Engineer: The target is a histidine kinase from Methylobacterium, possibly a single domain of it.

Target sequence: MSVSDILNRACQSEGEEPAIVRLGHHAIELWRAAEEIGDPSLLAALRPLVEHIGRALARDVADEACMDDTLH

Starting antibody Fv: VH: QVQLVQSGAEVKKPGASVKVSCKASGYTFIVSSMHWVRQAPGQGLEWMGYIGLFSGPTSYHQNFKDRVTMTRDTSISTAYMELSRLRSDDTAVYYCARENLFFSAGDDKFIWGQGTTVTVSS VL: DIVMSQSPSSLSASVGDRVTITCKSSQSLDSFLDGNSYLAWYQQKPGKSPKLLIYWGSTLQSGVPDRFSGSGSGTDFTLTISSLQPEDFATYYCQQYYVLWTFGQGTKLEIK

Backbone model:
């Protein structure tokens, strides 16, 4: 499951999301709004931020998976 | 496993239009951007434009903006590129390529379709 | 558009050779926020779609042999193949993906 798939599904499960998942959803909405504006320079400015948030989310998801394995 | 499968080869006359499809599987279609790139015989890669996340806003390269339309149908996970008023120098292989902005280690940053050959001849 | 210039346009080499291909952008591709360069390298064989080798300037795509490496920053980037294999004869492209997309013109690597 990709980070994109996780972000598309995450807030359906519990109603209380980890902060990094909430940050991911906000990054998607920020990017979405900037795409509707259609300014390539604005998108270039946001790209590093959005991709950084994606990497941070992937790290946290991997860590939680390792913790779940420990609890089993 | 992410996959982009494009429609088959097309032969067109000058002045006609062509519409190439790109069907996506293995990822959430609306959260990825879809780019279109063409390659004339013996030539390099030429970016044509893209269709963005969710509502599908488009950005076209200046060379194509008056002739190209990029659309999508999210219900069948398919993107389309239509090029009108074809001329012989539009003969090329047309690729769709997915850009993943929210990817984890092990995912592909970019995935390419197999290409669609469009031949424009009289 | 950010202009991408590749050098050389073509190159002949033998199996086992070390090969370098360079790419220069008309403006910096670096982000101070994450320290990455928004530059990718592709391999393309005749009749095939481009295959991603490197992204973020130097990050090796999963499944790509480690004889491929990317280096550089700012406006100057290099793809290196440390020991050329028979399957490496192809055309190579750099791509910037910082402000939309732009490709270099390609470098054809031929067997000598």
């Amino acid at each position: 499951m990709s980070v994109s798939d996780i972000l598309n599904r995450a807030c359906q499960s519990e109603g209380e999301e980890p902060a990094i998942v909430r940050l991911g959803h906000h990054a998607i909405e920020l990017w979405r709004a900037a795409e509707e504006i259609g300014d390539p320079s604005l998108l270039a400015a946001l790209r590093p931020l959005v991709e950084h948030i994606g990497r941070a989310l992937a790290r946290d998801v991997a860590d939680e998976a390792c913790m779940d394995d420990t609890l089993h | 496993q992410v996959q982009l499968v494009q429609s088959g080869a097309e032969v067109k006359k000058p002045g006609a239009s062509v519409k190439v499809s790109c069907k996506a599987s293995g990822y959430t279609f609306i959260v990825s951007s879809m780019h279109w790139v063409r390659q004339a015989p013996g030539q390099g890669l030429e970016w044509m434009g893209y269709i963005g996340l969710f509502s599908g806003p488009t950005s076209y390269h200046q060379n194509f903006k008056d002739r190209v339309t990029m659309t999508r149908d999210t219900s069948i996970s398919t993107a389309y590129m239509e090029l009108s008023r074809l001329r012989s120098d539009d003969t090329a292989v047309y690729y769709c390529a997915r850009e993943n902005l929210f990817f984890s280690a092990g995912d592909d940053k970019f995935i390419w379709g197999q290409g669609t050959t469009v031949t424009v001849s009289s | 558009d950010i202009v991408m210039s590749q050098s050389p346009s073509s190159l002949s080499a033998s199996v086992g050779d070390r090969v370098t291909i360079t790419c220069k952008s008309s403006q910096s591709l670096d982000s101070f926020l994450d320290g990455n360069s928004y530059l990718a390298w592709y391999q393309q064989k005749p009749g095939k779609s481009p295959k991603l080798l490197i992204y973020w300037g130097s990050t090796l795509q999963s499944g790509v042999p480690d004889r491929f490496s990317g280096s550089g920053s700012g406006t100057d980037f290099t793809l290196t193949i440390s020991s050329l294999q028979p399957e490496d004869f192809a055309t190579y492209y750099c791509q910037q993906y910082y402000v939309l997309w732009t490709f270099g013109q390609g470098t054809k690597l031929e067997i000598k």

Analyst: All structures and binding changes discussed here are computational predictions, not experimental observations.

Engineer: With each chain numbered sequentially, H: and L: mark the antibody's heavy and light chains, and target residues go unprefixed. What happens with H:F102Q and H:F103I together?

Analyst: In CDR-H3, H:F102 rests against L7, A27, I28 and V50 and hydrogen bonds to S4 through its backbone, while H:F103 only grazes V3 and G54. The design ranks far worse than the start. No reliable binding arrangement emerges. Putting polar glutamine into a hydrophobic patch is a plausible cause, but the two substitutions cannot be judged separately.

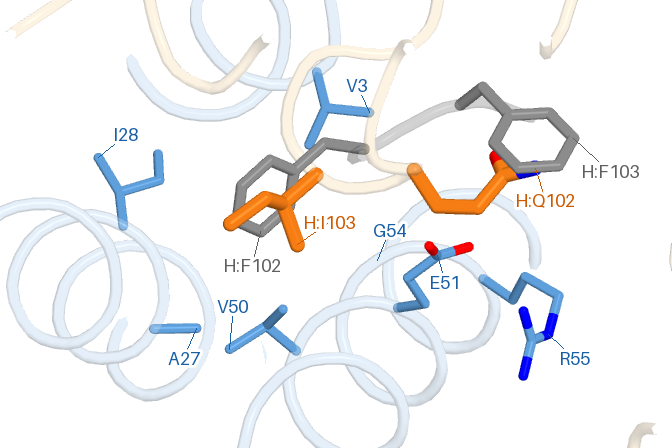
H:F102Q and H:F103I near V3, A27, I28 and V50, with old side chains gray, new ones orange and target residues blue. Dashes in these pictures mark polar contacts in a single prediction; the text counts only contacts that most of the models share.

Engineer: What about H:F54Q, in CDR-H2?

Analyst: H:F54 lies against I28 and R32. This design scores about level with the start, which stays in place. Glutamine keeps the R32 contact, and H:S55 now reaches R32 too, but H:Y50 and H:L53 lose their hydrogen bonds to E35, and H:L53 leaves W31. The aromatic ring appears dispensable.

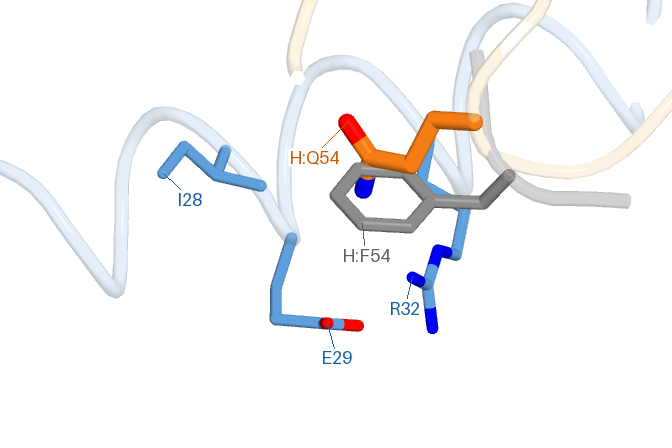
H:F54Q with target residues I28, E29 and R32.

Engineer: How does H:L101K fare?

Analyst: H:L101, in CDR-H3, sits against W31. The lysine design is expected to be a far weaker binder than the start. It cannot be placed on the target with confidence. A charged side chain probably suits this hydrophobic contact poorly.

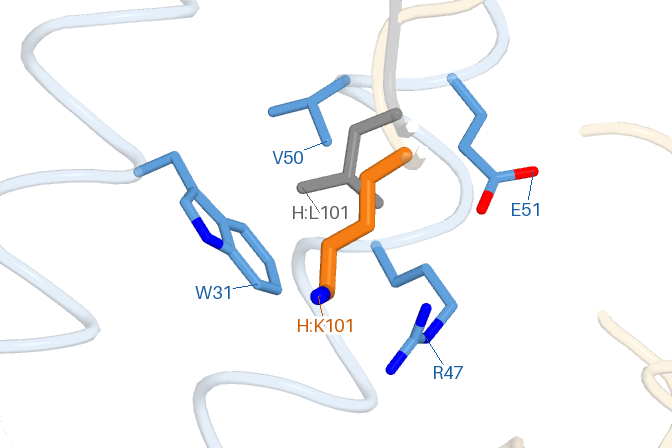
H:L101K amid target residues W31, R47, V50 and E51.

Engineer: And H:F54D?

Analyst: This again replaces the ring touching I28 and R32. It ranks better than the start and becomes the best design so far. Aspartate forms a salt bridge with R32, H:S55 gains a hydrogen bond to E35, and H:V31 meets W31. The same H:Y50 and H:L53 contacts disappear as with glutamine, so pairing a negative charge with R32 likely makes the difference.

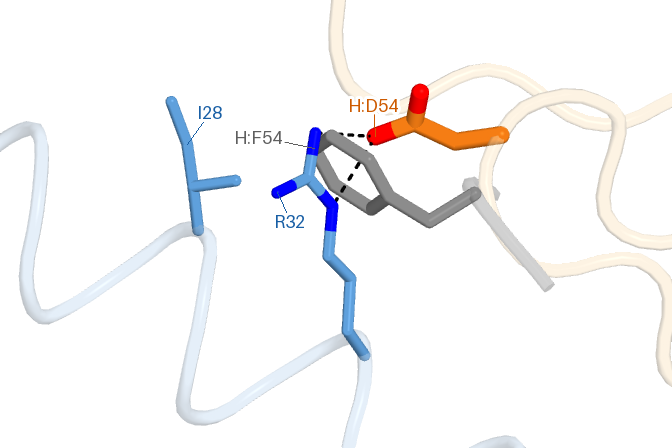
H:F54D beside target residues I28 and R32.

Engineer: On that background, what do H:G52Y and H:E99D do?

Analyst: H:G52, in CDR-H2, just brushes E35. H:E99, in CDR-H3, forms a salt bridge with R47 while lying near the similarly charged E51. The pair scores far below the best design so far, and no dependable complex is predicted. Tyrosine may not fit where glycine does, or the shorter aspartate may fall short of R47. Either or both could be responsible.

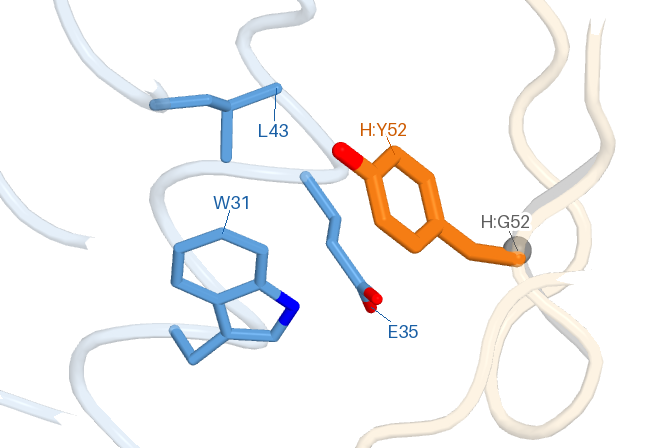
H:G52Y with target residues W31, E35 and L43.

Engineer: What comes of L:V99L, in CDR-L3?

Analyst: L:V99 contacts P40. The design ranks about the same and is not carried forward. Leucine touches the same proline, so its extra carbon seems to add little.

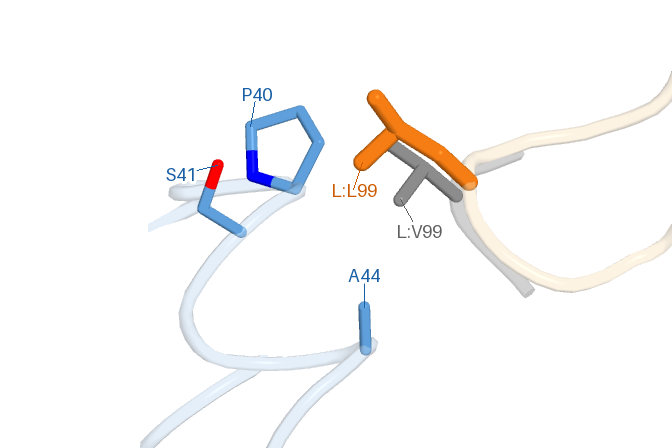
L:V99L near target residues P40, S41 and A44.

Engineer: What is the effect of H:F102S?

Analyst: In the best design so far, H:F102 nestles among V3, L7, G24, I28, V50 and G54. With serine, the antibody is expected to be a weaker binder. Only a glancing contact with V3 remains at this position, which suggests that a small polar side chain leaves a hydrophobic pocket between the helices unfilled.

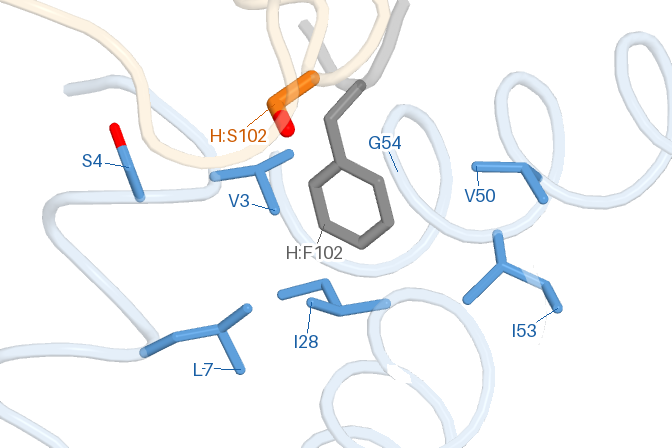
H:F102S among target residues including V3, L7, I28 and V50.

Engineer: And H:S55G, in CDR-H2?

Analyst: H:S55 hydrogen bonds to E35. Glycine ranks worse than the best design so far and makes no lasting contact. H:Y50 regains E35 and H:L53 regains W31, but H:I30 loses S4, H:V31 loses W31 and L:L100 loses P40. Removing the hydroxyl, and perhaps loosening the loop, seems to shift how the antibody sits.

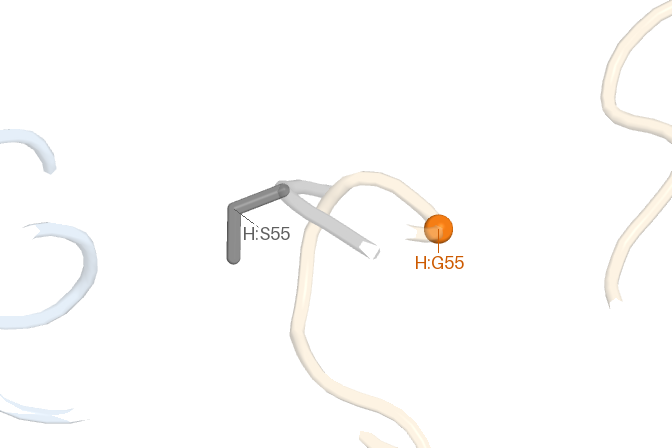
H:S55G, with the old binder laid onto the new pose and no target residue near enough to draw.

Engineer: How about L:S31T?

Analyst: L:S31, in CDR-L1, lies against P48. The ranking is essentially unchanged, so serine stays. Threonine has no consistent partner, L:L33 picks up H52 on the target, and L:V99 and L:L100 come away from P40. These shifts may roughly offset each other.

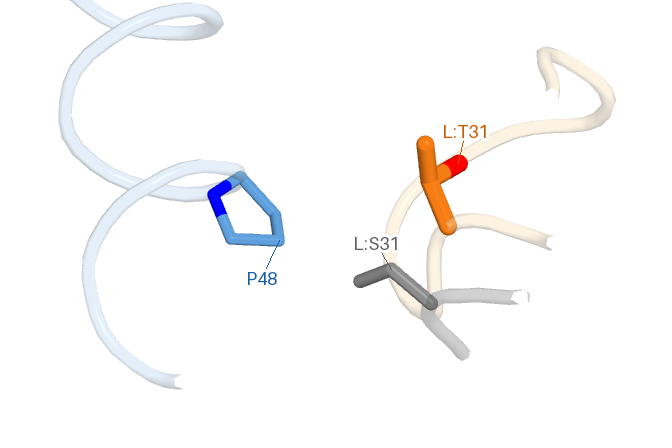
L:S31T beside target residue P48.

Engineer: What does H:S55Y do?

Analyst: It replaces the serine that bonds to E35, and it scores below the best design so far. Tyrosine leans on R32 without making that hydrogen bond, and H:P57 loses touch with E36. Since both a smaller and a larger residue lose the bond and rank worse, the link from serine to E35 probably matters.

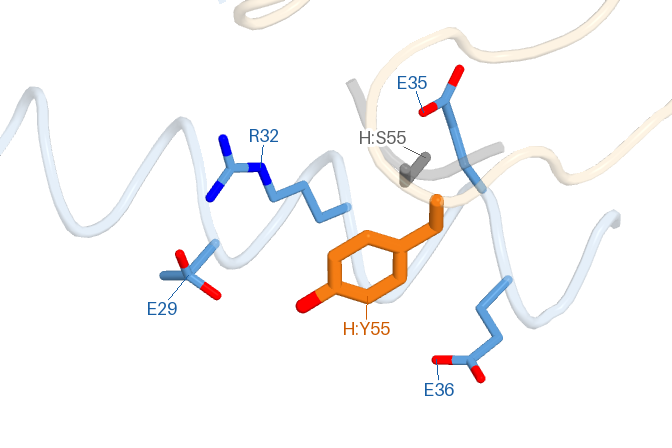
H:S55Y with target residues E29, R32, E35 and E36.

Engineer: And H:S104K, in CDR-H3?

Analyst: H:S104 has no persistent target contact in the best design so far. Lysine scores about the same and is not kept. It reaches A58, but an alanine side chain offers its charge no partner, which may be why little changes.

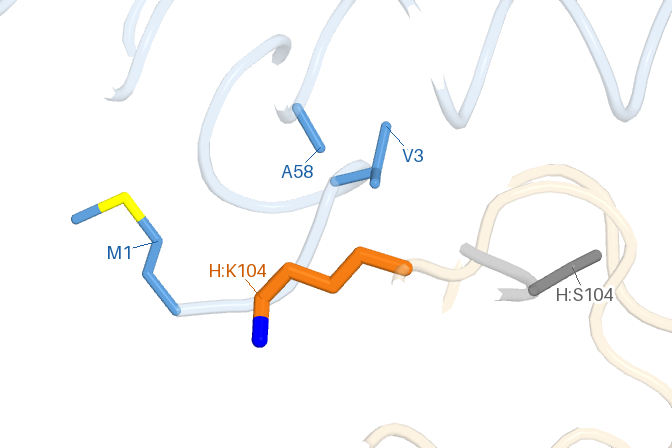
H:S104K near target residues M1, V3 and A58, with the old binder laid onto the new pose.

Engineer: What happens when H:F102W is combined with L:V99L?

Analyst: H:F102 occupies the pocket lined by V3, L7, G24, I28, V50 and G54, and L:V99 touches P40. This design is expected to be a stronger binder, and both substitutions pass into the new best design so far.

Tryptophan keeps those pocket contacts, adds A27 and L57, and hydrogen bonds to the backbone of V50. Leucine still touches P40, while L:D34 ends up near the like charge of E51. Because L:V99L alone makes little difference, tryptophan is the likely source of the gain. Its larger ring can fill more space, and it carries an NH donor that phenylalanine lacks.

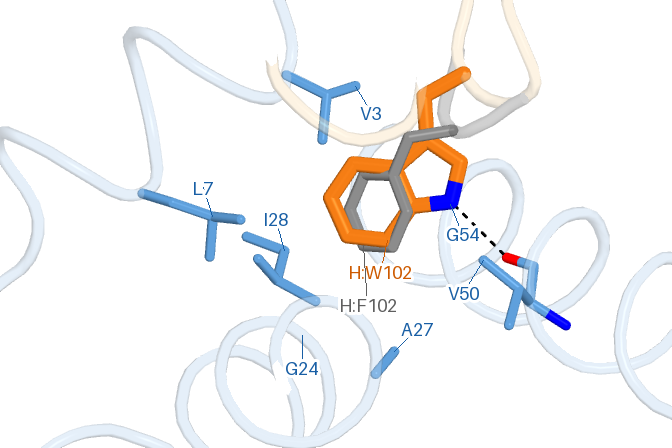
H:F102W surrounded by target residues V3, L7, G24, A27, I28, V50 and G54.

Engineer: From there, how does H:P57A fare?

Analyst: H:P57, in CDR-H2, rests on E35 and E36. The alanine design scores above the best design so far and takes its place. Alanine touches the same glutamates, while L:Y38 loses its contact with P48 and L:W56 its hydrogen bond to E51. The contacts do not explain the gain, though releasing proline's backbone constraint might help the loop settle.

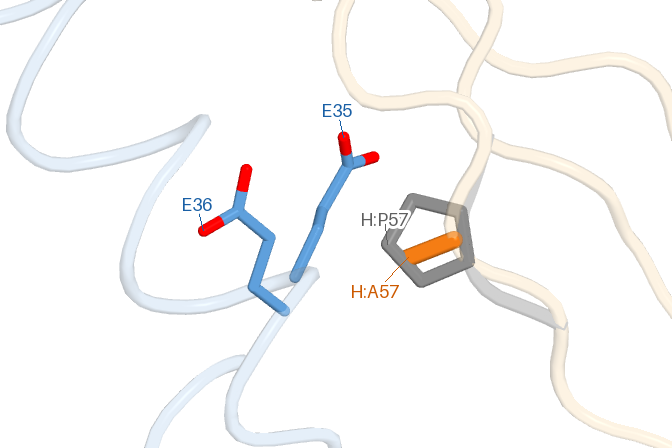
H:P57A beside target residues E35 and E36.

Engineer: What about H:N100S with H:G106D?

Analyst: Neither CDR-H3 residue holds a stable target contact at this stage. The design ranks about level with the best design so far, and neither substitution is kept. Serine remains without a partner, and aspartate only skims M1. Elsewhere, H:V31 gains V50 and H:K109 approaches the similarly charged R47, while H:A57 loses E36 and L:Y98 loses its backbone hydrogen bond to R47. The substituted side chains probably engage the target too little to matter much.

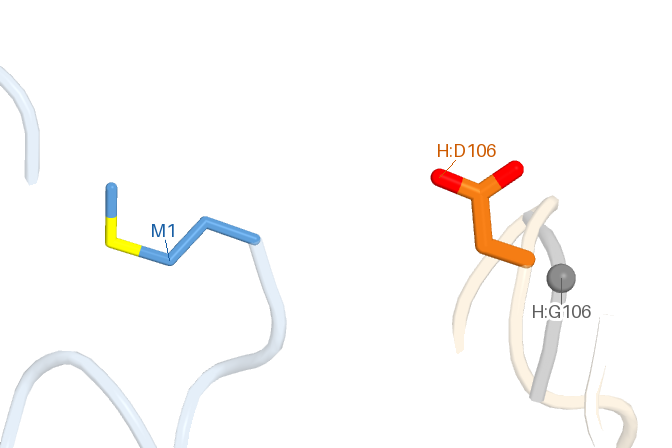
H:G106D near target residue M1.

Engineer: And L:L99I?

Analyst: L:L99 sits against P40. Predicted binding is about the same with isoleucine, so leucine stays. Isoleucine makes only light contact with P40, S41 and A44, and the backbone bond from L:Y98 to R47 is lost. This position seems to accept valine, leucine and isoleucine about equally.

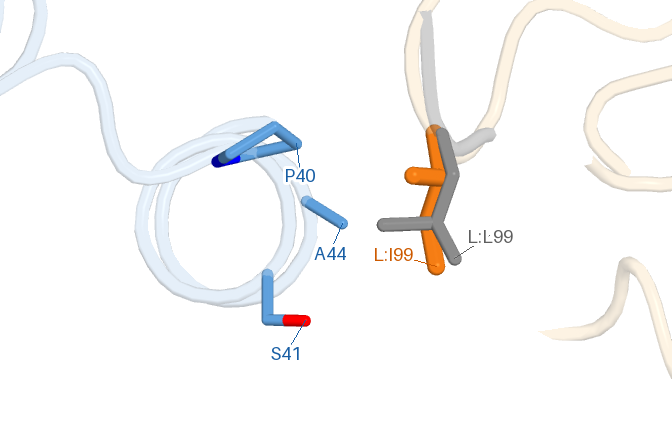
L:L99I with target residues P40, S41 and A44.

Engineer: Which design is best overall?

Analyst: The one carrying H:F54D, H:P57A, H:F102W and L:V99L. It ranks far better than the start, and its interface is predicted with moderate confidence.

Its sequence: VH: QVQLVQSGAEVKKPGASVKVSCKASGYTFIVSSMHWVRQAPGQGLEWMGYIGLDSGATSYHQNFKDRVTMTRDTSISTAYMELSRLRSDDTAVYYCARENLWFSAGDDKFIWGQGTTVTVSS VL: DIVMSQSPSSLSASVGDRVTITCKSSQSLDSFLDGNSYLAWYQQKPGKSPKLLIYWGSTLQSGVPDRFSGSGSGTDFTLTISSLQPEDFATYYCQQYYLLWTFGQGTKLEIK

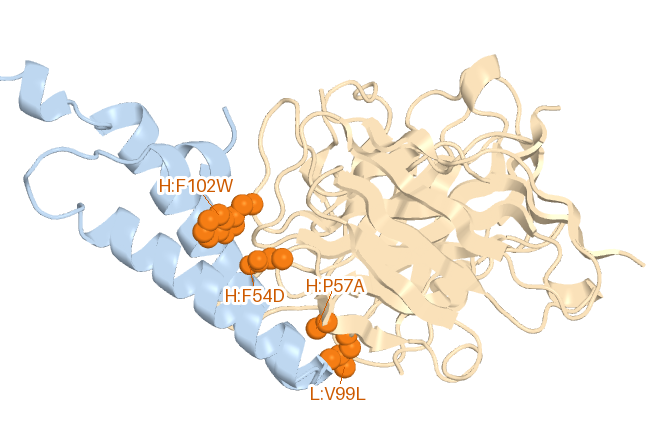
The whole final complex, with the target pale blue, the binder pale orange and side chains that differ from the start as orange spheres.

Engineer: So what does this target want from a binder?

Analyst: The predictions favor a hydrophobic anchor from CDR-H3. That means a large aromatic at H:102, preferably tryptophan, filling the pocket around L7, I28 and V50, with H:L101 beside it against W31. In CDR-H2, they favor aspartate at H:54 to pair with R32, serine at H:55 to bond with E35, and alanine over proline at H:57.

The modelled interface also has salt bridges from H:E99 to R47 and from H:K109 to E51, though no design isolates their value. The light chain covers P40, A44 and P48 and tolerates conservative substitutions at L:31 and L:99.

The predictions argue against lysine at H:101, a small polar residue at H:102, and glycine or tyrosine at H:55. They also strongly disfavor H:F102Q with H:F103I, and H:G52Y with H:E99D, each judged only as a pair.